# Editing a nanobody against a DUF7674 protein

The target, a DUF7674 domain-containing protein from Bacillota: MIRFNEFINSMEDFFPETRDTIDIALSESMGEMDTIVIEDIIMPKVISLLRKNEDKEKLTSLFGYFEDVVEQADDYLSDIFAITVLEILGNTEEDLNVAKIYMGRCTAKKQREADIDIGRIID

The starting binder, a nanobody numbered sequentially along its chain: EVQLVESGGGLVQAGGSLRLSCAASGFTVSTYNMYWYRQAPGKEREWVAAIYPGGSTTYADSVKGRFTISRDNSKNTVYLQMNSLKPEDTAVYYCNVRLPPDLSGLVDYWGQGTQVTVSS

Predicted structure:
Amino acid sequence: MIRFNEFINSMEDFFPETRDTIDIALSESMGEMDTIVIEDIIMPKVISLLRKNEDKEKLTSLFGYFEDVVEQADDYLSDIFAITVLEILGNTEEDLNVAKIYMGRCTAKKQREADIDIGRIID
Amino acid sequence: EVQLVESGGGLVQAGGSLRLSCAASGFTVSTYNMYWYRQAPGKEREWVAAIYPGGSTTYADSVKGRFTISRDNSKNTVYLQMNSLKPEDTAVYYCNVRLPPDLSGLVDYWGQGTQVTVSS
């Protein structure tokens, strides 16, 4: 299973400029920063990549990793991923449409489930 | 044409070590996510390890701490170093890549597999 701190380390590898900021925020907390570092530090980088839609190899690898997370995460990371990454990917139709180009089948299914859960789409 | 050729399997005693190799052609291993899977007789194929372009790695719980995925970009080759082998590691080991929509189509590419047999 993929665990939260493994997910953070992988995201820091995808976005090396975030490592020091994330590591400090997490070292000073007892878990209350877990969603915040994803929402406020990591996801702006992901959204920036999607809006540019130029680095197709990095987007392919990133969403390939998201597919692995969806399939292999423990319950804690699965819940965190849904309420941070998938929620933010669903915030705008334009960003979600670009993300769907790169999503694996399991991520796309979880995306739809997350969007249903918060009332963005009706099943 | 995309090809993956695994090698390095064999018979080893429990507690021993093996290194598997996956020689890739038709794409660059450092650009895409690379995987090792395994399949024991009568079981479903299971994920073992992944390596990502940035160098981060992930492992199945059953192999974590014992197996190491790595790559050599100059040889376009991915490795699986397997230490502290157990009889339950006995399987055919497969290398895998999933290519992006715009490269060669949306298909998983698998090697032929290499047999690893761990005797007690």
């Amino acid at each position: 299973m993929i665990r939260f701190n493994e997910f953070i380390n992988s995201m820091e590898d995808f976005f090396p400029e975030t490592r020091d900021t994330i590591d400090i925020a997490l070292s000073e907390s007892m878990g209350e920063m877990d969603t915040i570092v994803i929402e406020d530090i990591i996801m702006p980088k992901v959204i920036s990549l999607l809006r540019k839609n130029e680095d197709k190899e990095k987007l392919t690898s990133l969403f390939g990793y998201f597919e692995d997370v969806v399939e292999q995460a423990d319950d804690y990371l699965s819940d965190i991923f849904a309420i941070t990454v998938l929620e933010i990917l669903g915030n705008t139709e334009e960003d979600l449409n670009v993300a769907k180009i790169y999503m694996g089948r399991c991520t796309a299914k979880k995306q739809r489930e997350a969007d249903i859960d918060i009332g963005r789409i009706i099943d | 044409e995309v090809q993956l050729v695994e090698s390095g399997g064999g018979l080893v005693q429990a507690g021993g070590s093996l290194r598997l190799s996956c020689a890739a052609s038709g794409f660059t291993v450092s650009t895409y996510n690379m995987y090792w899977y395994r399949q024991a007789p009568g079981k479903e194929r299971e994920w073992v390890a992944a390596i990502y372009p940035g160098g981060s790695t992930t492992y199945a719980d059953s192999v974590k701490g014992r197996f190491t995925i790595s790559r050599d970009n100059s040889k376009n080759t991915v490795y699986l170093q397997m230490n502290s082998l157990k009889p339950e590691d006995t399987a055919v080991y497969y290398c895998n890549v999933r290519l992006p929509p715009d490269l060669s189509g949306l298909v998983d590419y698998w090697g032929q597999g290499t047999q690893v047999t761990v005797s007690s």

The site is largely helical. The binder's CDR1 loop meets target Glu57, Ser61 and Asp68, CDR2 reaches Tyr65, and CDR3 touches Thr60, while the framework lies against the target's N-terminus. Every structure and binding effect here is computed, not measured.

Each mutant is made from and compared with the reference, the best design so far. Edits are always in the binder.

## Mutant 1

Q: Is predicted binding lower or higher after Asn33 to Pro?

A: Much lower. In CDR1, Asn33 hydrogen-bonds to target Ser61, including its backbone. Proline still rests against that serine but has no hydrogen-bond donor, which may explain the drop.

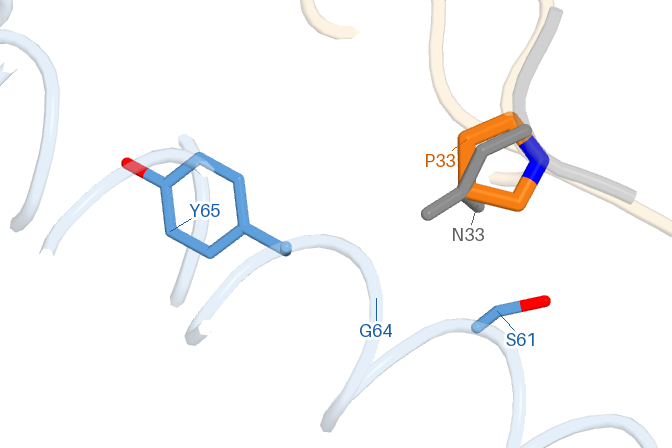
Asn33 to Pro beside target Ser61, Gly64 and Tyr65, with the old side chain gray, the new one orange and target residues blue. Only one of the repeated predictions is pictured each time, with dashes for its possible hydrogen bonds; some don't hold up in repeat predictions, and the text doesn't count them.

## Mutant 2

Q: Do Tyr52 to Thr, Ser56 to Gly and Arg98 to Lys reduce the modelled hold on the target?

A: Yes, greatly, and no reliable binding arrangement emerges. In the reference, CDR2's Tyr52 lies against target Tyr65 and hydrogen-bonds to Asp68, while the other edited residues only graze the target. Threonine is probably too short for both jobs, though that edit is not isolated.

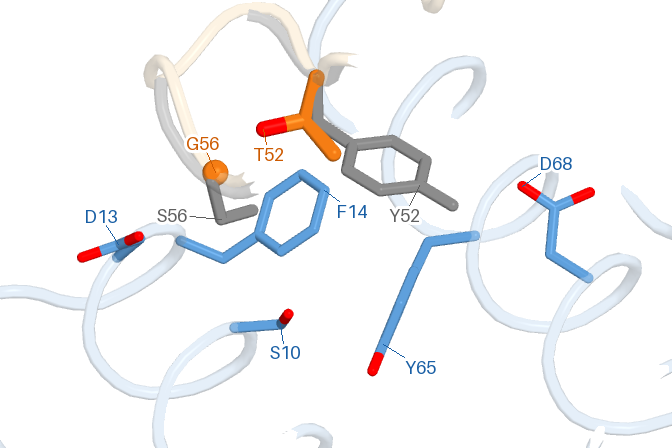
Tyr52 to Thr and Ser56 to Gly, overlaid on the reference pose near target Ser10, Tyr65 and Asp68.

## Mutant 3

Q: Is the mutant with Tyr35 to Lys, Pro53 to Tyr and Thr58 to Ser worth pursuing?

A: Not for predicted binding, which is about unchanged. Lys35 replaces tyrosine's hydrogen bond and packing at target Asp68 with a salt bridge. Tyr53 reaches target Phe14 and Lys58, and Ser58 meets target Ile2. However, binder Asn33 loses a hydrogen bond to target Ser61, so gains and losses may cancel.

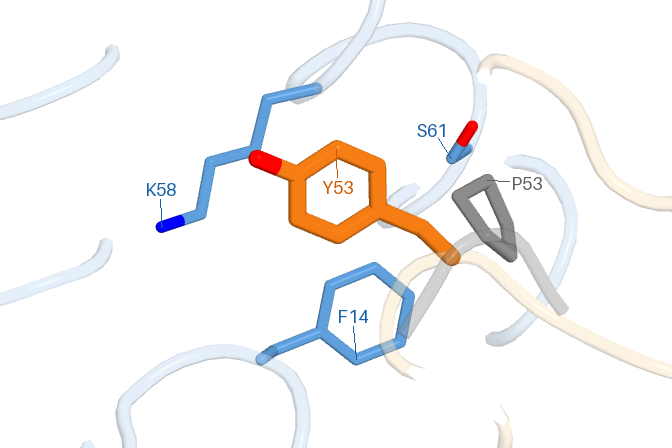
Pro53 to Tyr beside target Phe14, Lys58 and Ser61.

## Mutant 4

Q: Is computed binding lower or higher after Ala50 to Ser, Thr58 to Ser and Tyr59 to Arg?

A: Higher, and this becomes the reference. All three CDR2 positions previously just brushed the target. Now Ser58 hydrogen-bonds to target Glu6 and Arg59 forms a salt bridge with it, while binder Lys64 lets go of Glu6 and Met1. Ser50 remains marginal. Better pairing with the acidic Glu6 plausibly helps.

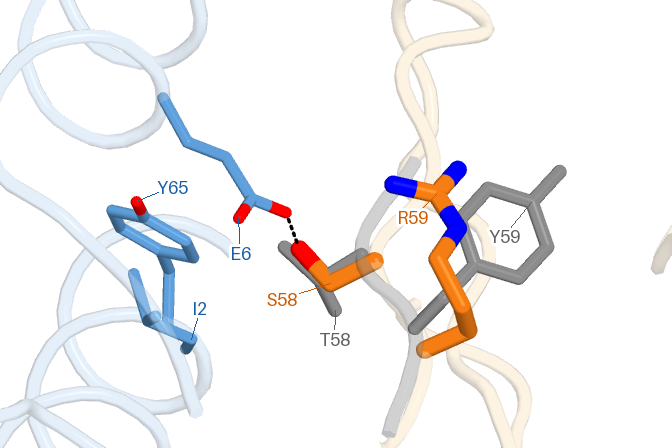
Thr58 to Ser and Tyr59 to Arg beside target Ile2, Glu6 and Tyr65.

## Mutant 5

Q: Do Asn33 to Pro, Pro100 to Leu and Val107 to Thr loosen the predicted hold?

A: Yes, it weakens. Pro33 touches target Tyr65 but gives up the Ser61 hydrogen bonds, and binder Tyr35 shifts its hydrogen bond from target Asp68 to the Gly64 backbone. In CDR3, Leu100 trades target Thr60 for Ile101 and Tyr102, while position 107 still makes no lasting contact. The disturbance in CDR1 may outweigh the new packing.

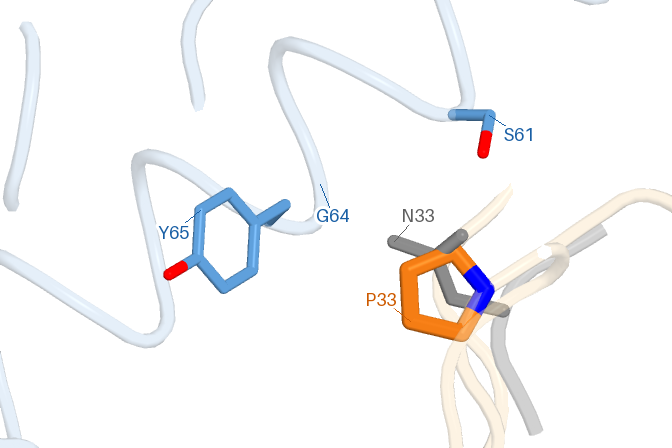
Asn33 to Pro beside target Ser61, Gly64 and Tyr65.

## Mutant 6

Q: Are Pro100 to Leu, Pro101 to Leu and Leu106 to Arg worth pursuing together?

A: No, predicted binding is far worse. These CDR3 positions had covered target Thr60, Ile101, Tyr102 and Gly104. None now keeps a stable contact, and the binder shifts. Removing rigid prolines while putting a charge on a largely nonpolar patch may unseat the loop.

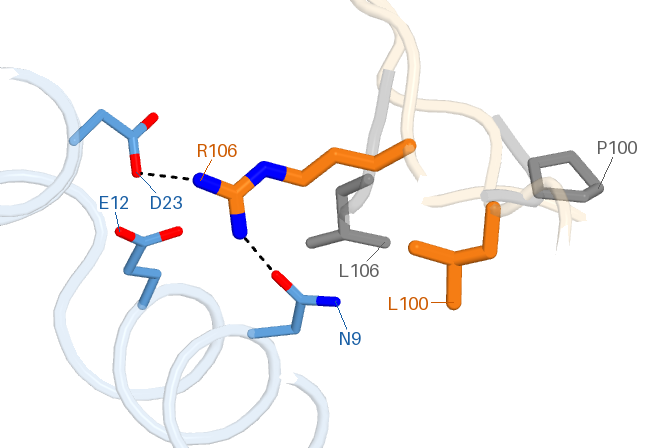
Leu106 to Arg and Pro100 to Leu near target Asn9, Glu12 and Asp23, with the old binder overlaid on the new pose.

## Mutant 7

Q: Is expected binding lower or higher after Tyr35 to Asp, Ser56 to His and Thr57 to Tyr?

A: Much lower, with no dependable placement on the target. Asp35 would put a negative charge where tyrosine bonded to target Asp68, inviting repulsion. The larger rings at 56 and 57 might also crowd the helix carrying target Glu6 and Ser10.

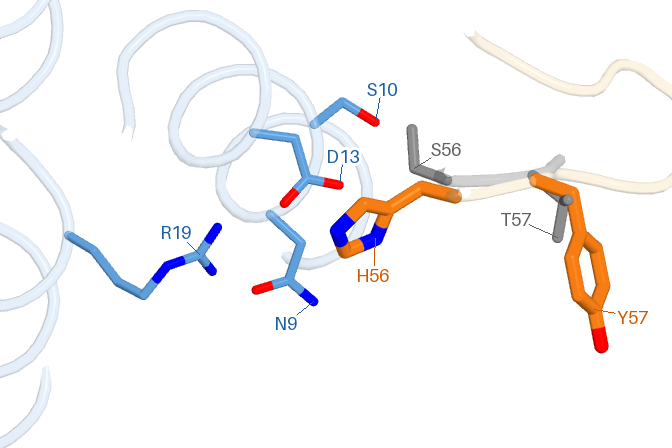
Ser56 to His and Thr57 to Tyr, overlaid on the reference pose near target Asn9, Ser10 and Asp13.

## Mutant 8

Q: Does Asn33 to Pro alone reduce the current reference's modelled grip?

A: Yes, sharply. The hydrogen bonds to target Ser61 vanish again, as does the one from binder Ser58 to target Glu6. A new bond from binder Ser50 to target Asp68 apparently cannot compensate.

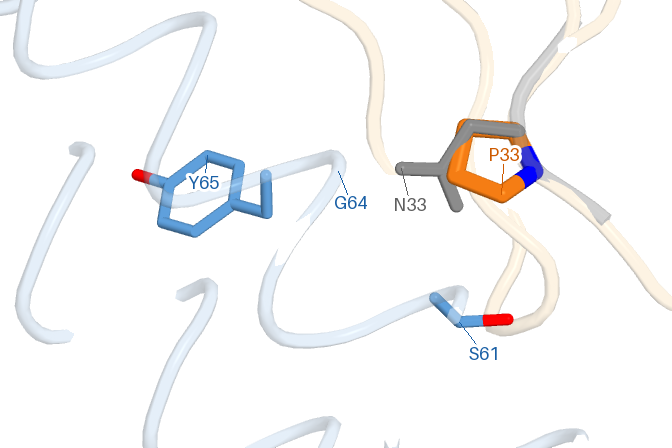
Asn33 to Pro beside target Ser61, Gly64 and Tyr65.

## Mutant 9

Q: Is Ser56 to Tyr worth pursuing?

A: No, it is predicted to bind far worse. Serine only skimmed target Ser10 and Asp13, whereas tyrosine presses on Glu6 and Asn9. Binder Ser58 and Arg59 lose their polar links to Glu6, and Asn33 loses a bond to target Ser61. The bulky ring seems to displace more useful contacts than it makes.

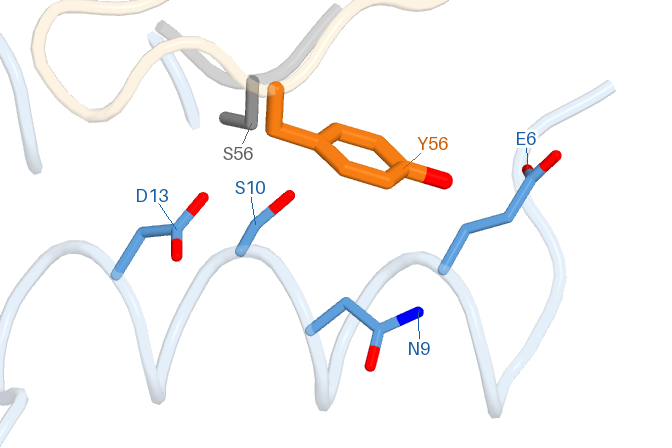
Ser56 to Tyr beside target Glu6, Asn9, Ser10 and Asp13.

## Mutant 10

Q: Is predicted binding lower or higher after Asn33 to Pro, Tyr35 to Met and Ser50 to Ala?

A: Higher, making this the reference. Pro33 lacks asparagine's hydrogen bonds but now nestles against target Ser61, Gly64 and Tyr65. Met35 touches target Asp68 without tyrosine's hydrogen bond, and Ala50 stays marginal. Binder Arg59 and Leu106 gain backbone hydrogen bonds to target Met1 and Met103, respectively, although Ser58 loses its bond to Glu6.

Every earlier Pro33 mutant kept Tyr35. Flexible methionine may let proline settle closer, though this mutant does not separate the edits.

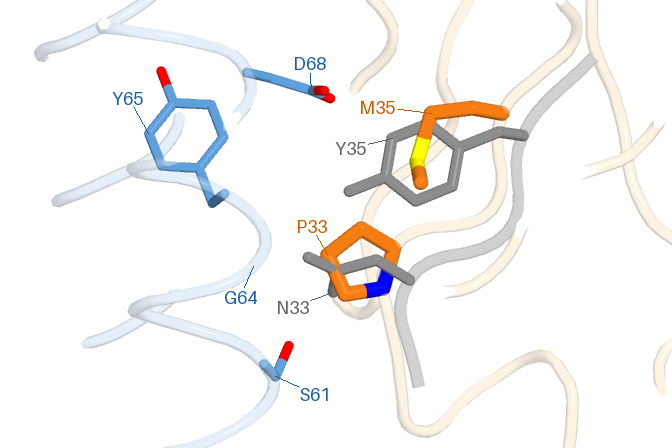
Asn33 to Pro and Tyr35 to Met beside target Ser61, Gly64, Tyr65 and Asp68.

## Mutant 11

Q: Does Pro33 to Thr weaken the computed hold?

A: Yes, severely, leaving no trustworthy pose. Threonine offers a hydroxyl but probably cannot reproduce the ring's fit against target Ser61, Gly64 and Tyr65, or its restraint on the loop.

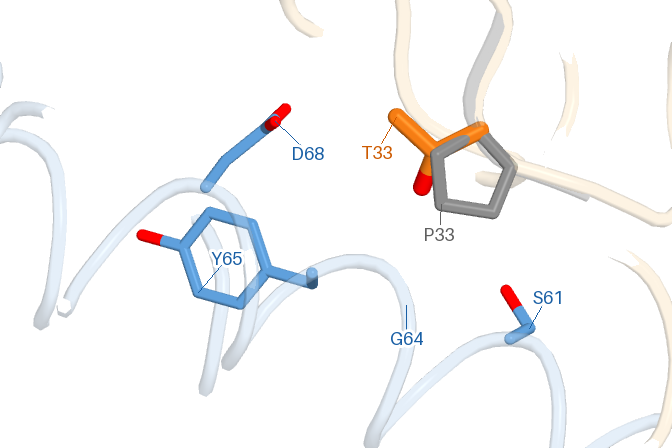
Pro33 to Thr, overlaid on the reference pose near target Ser61, Gly64, Tyr65 and Asp68.

## Mutant 12

Q: Is Pro100 to Leu worth pursuing alone?

A: Yes, it is predicted to bind better and becomes the reference. Leucine keeps proline's contact with target Thr60 and extends to Ile101 and Tyr102. Binder Leu103 and Leu106 gain packing on target Ile101 and Phe63, respectively. A longer nonpolar side chain seems to suit this patch, suggesting that mutants 5 and 6 suffered from their other edits or their background.

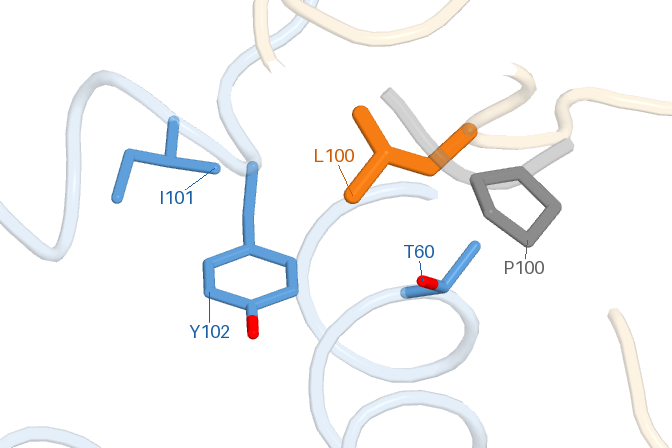
Pro100 to Leu beside target Thr60, Ile101 and Tyr102.

## Mutant 13

Q: Is modelled binding lower or higher after Tyr32 to Lys, Pro53 to Ser and Ser58 to Ile?

A: Far lower, and the binder finds no convincing position. In the reference, Tyr32 covers target Thr60 and Ser61, Pro53 meets Phe14, and Ser58 meets Ile2. Several packing surfaces change at once, so the cause is unresolved.

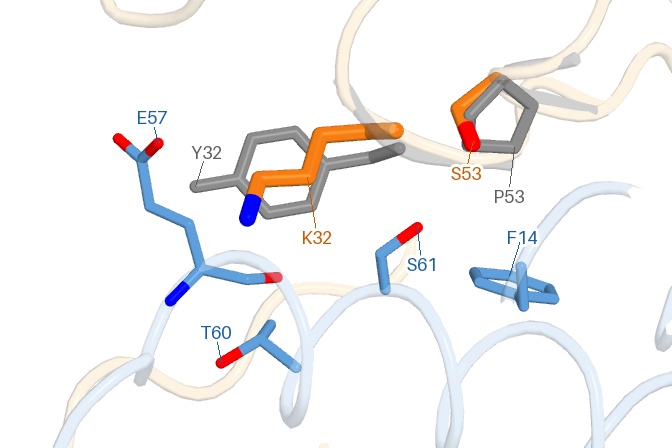
Tyr32 to Lys and Pro53 to Ser, overlaid on the reference pose near target Phe14, Thr60 and Ser61.

## Mutant 14

Q: Do Tyr32 to Asn, Ser56 to Thr and Ser104 to Lys reduce the predicted hold?

A: No, it is essentially unaffected, and the reference stays. Asn32 gives up most of tyrosine's contact, while Thr56 swaps a hydrogen bond to target Ser10 for bonds to Asn9 and Asp13. Binder position 104 remains peripheral. Small, polar threonine seems to fit at 56 where tyrosine did not.

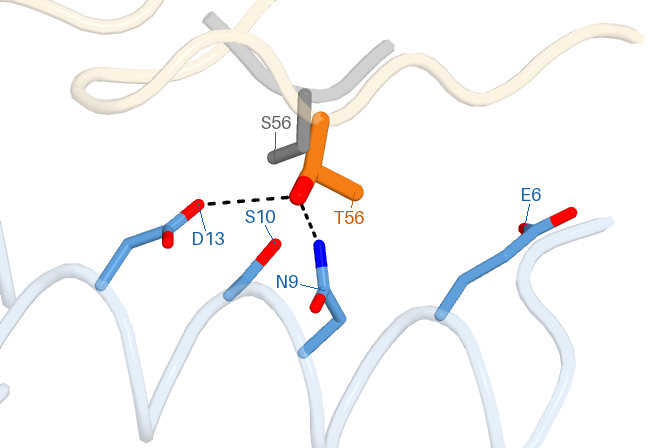
Ser56 to Thr beside target Glu6, Asn9, Ser10 and Asp13.

## Mutant 15

Q: Are Thr31 to Asn, Tyr52 to Ser and Pro53 to Ala worth pursuing?

A: No, computed binding is far worse, with no credible docking. The original residues meet target Glu57, Ser61, Tyr65, Asp68 and Phe14. As in mutant 2, shrinking Tyr52 is a suspect, but again it has company.

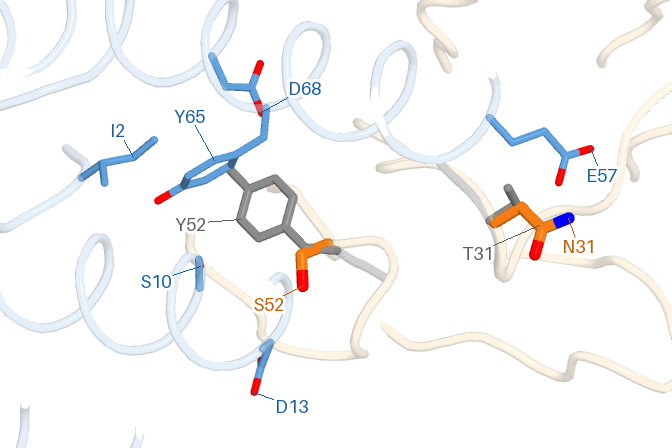
Tyr52 to Ser and Thr31 to Asn, overlaid on the reference pose near target Glu57, Tyr65 and Asp68.

## Mutant 16

Q: Is expected binding lower or higher after Ser56 to Pro, Ser58 to Glu and Leu99 to Ser?

A: Much lower, and the pose is uncertain. Pro56 cannot keep serine's hydrogen bond to target Ser10, and Glu58, at a position touching target Ile2, might repel nearby Glu6. Leu99 hardly reached the target but could support CDR3's shape.

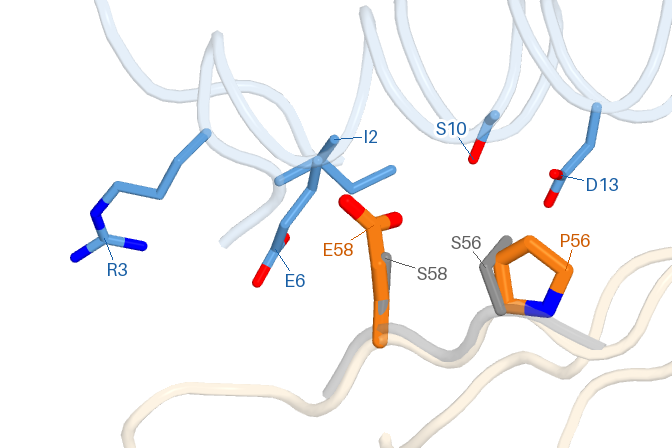
Ser58 to Glu and Ser56 to Pro, overlaid on the reference pose near target Ile2, Glu6 and Ser10.

## Mutant 17

Q: Does Pro33 to Met reduce the predicted hold?

A: Yes, greatly, and no reliable complex forms in the model. Methionine is nonpolar like proline but long and flexible. Together with the threonine result, this suggests that the space by target Gly64 favors proline's compact shape.

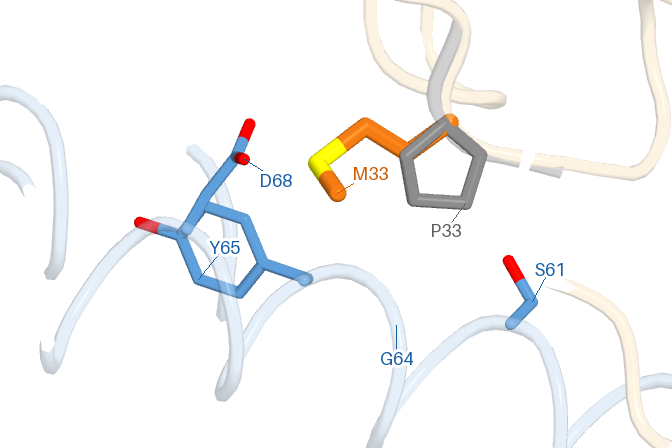
Pro33 to Met, overlaid on the reference pose near target Ser61, Gly64, Tyr65 and Asp68.

## What the target wants

Mutant 12 is the best design overall, predicted to bind far better than the start. It carries Asn33 to Pro, Tyr35 to Met, Thr58 to Ser, Tyr59 to Arg and Pro100 to Leu.

Its sequence: EVQLVESGGGLVQAGGSLRLSCAASGFTVSTYPMMWYRQAPGKEREWVAAIYPGGSTSRADSVKGRFTISRDNSKNTVYLQMNSLKPEDTAVYYCNVRLLPDLSGLVDYWGQGTQVTVSS

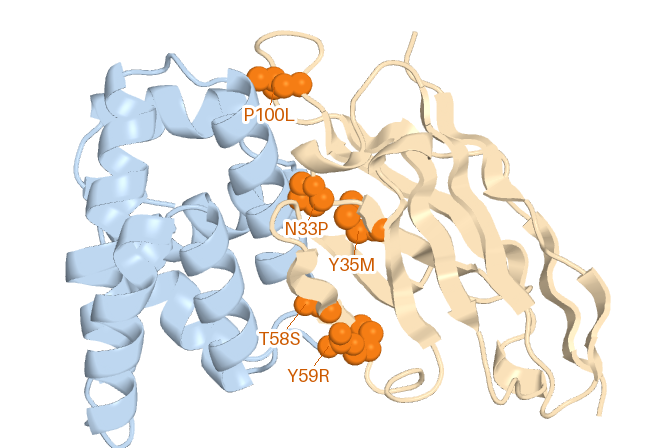
The final complex, with the target pale blue, the binder pale orange and side chains that differ from the start as orange spheres.

The predictions favor a close fit along target Ser61, Gly64 and Tyr65, from binder Pro33 accompanied by Met35. They favor nonpolar CDR3 side chains, Leu100, Leu103 and Leu106, over target Thr60, Phe63, Ile101 and Tyr102. Polar partners surround this packing: binder Tyr52 and Arg98 engage target Asp68, Arg59 pairs with Glu6, and Asp61 pairs with Arg3. Binder positions 56 and 58 appear to suit small hydroxyl side chains.

The predictions argue against bulk at 56, proline at 33 while Tyr35 remains, and threonine or methionine in place of Pro33. Less certainly, since these edits came in combinations, they disfavor shrinking Tyr52, putting a charge at 106, and placing acidic side chains near target Glu6 or Asp68.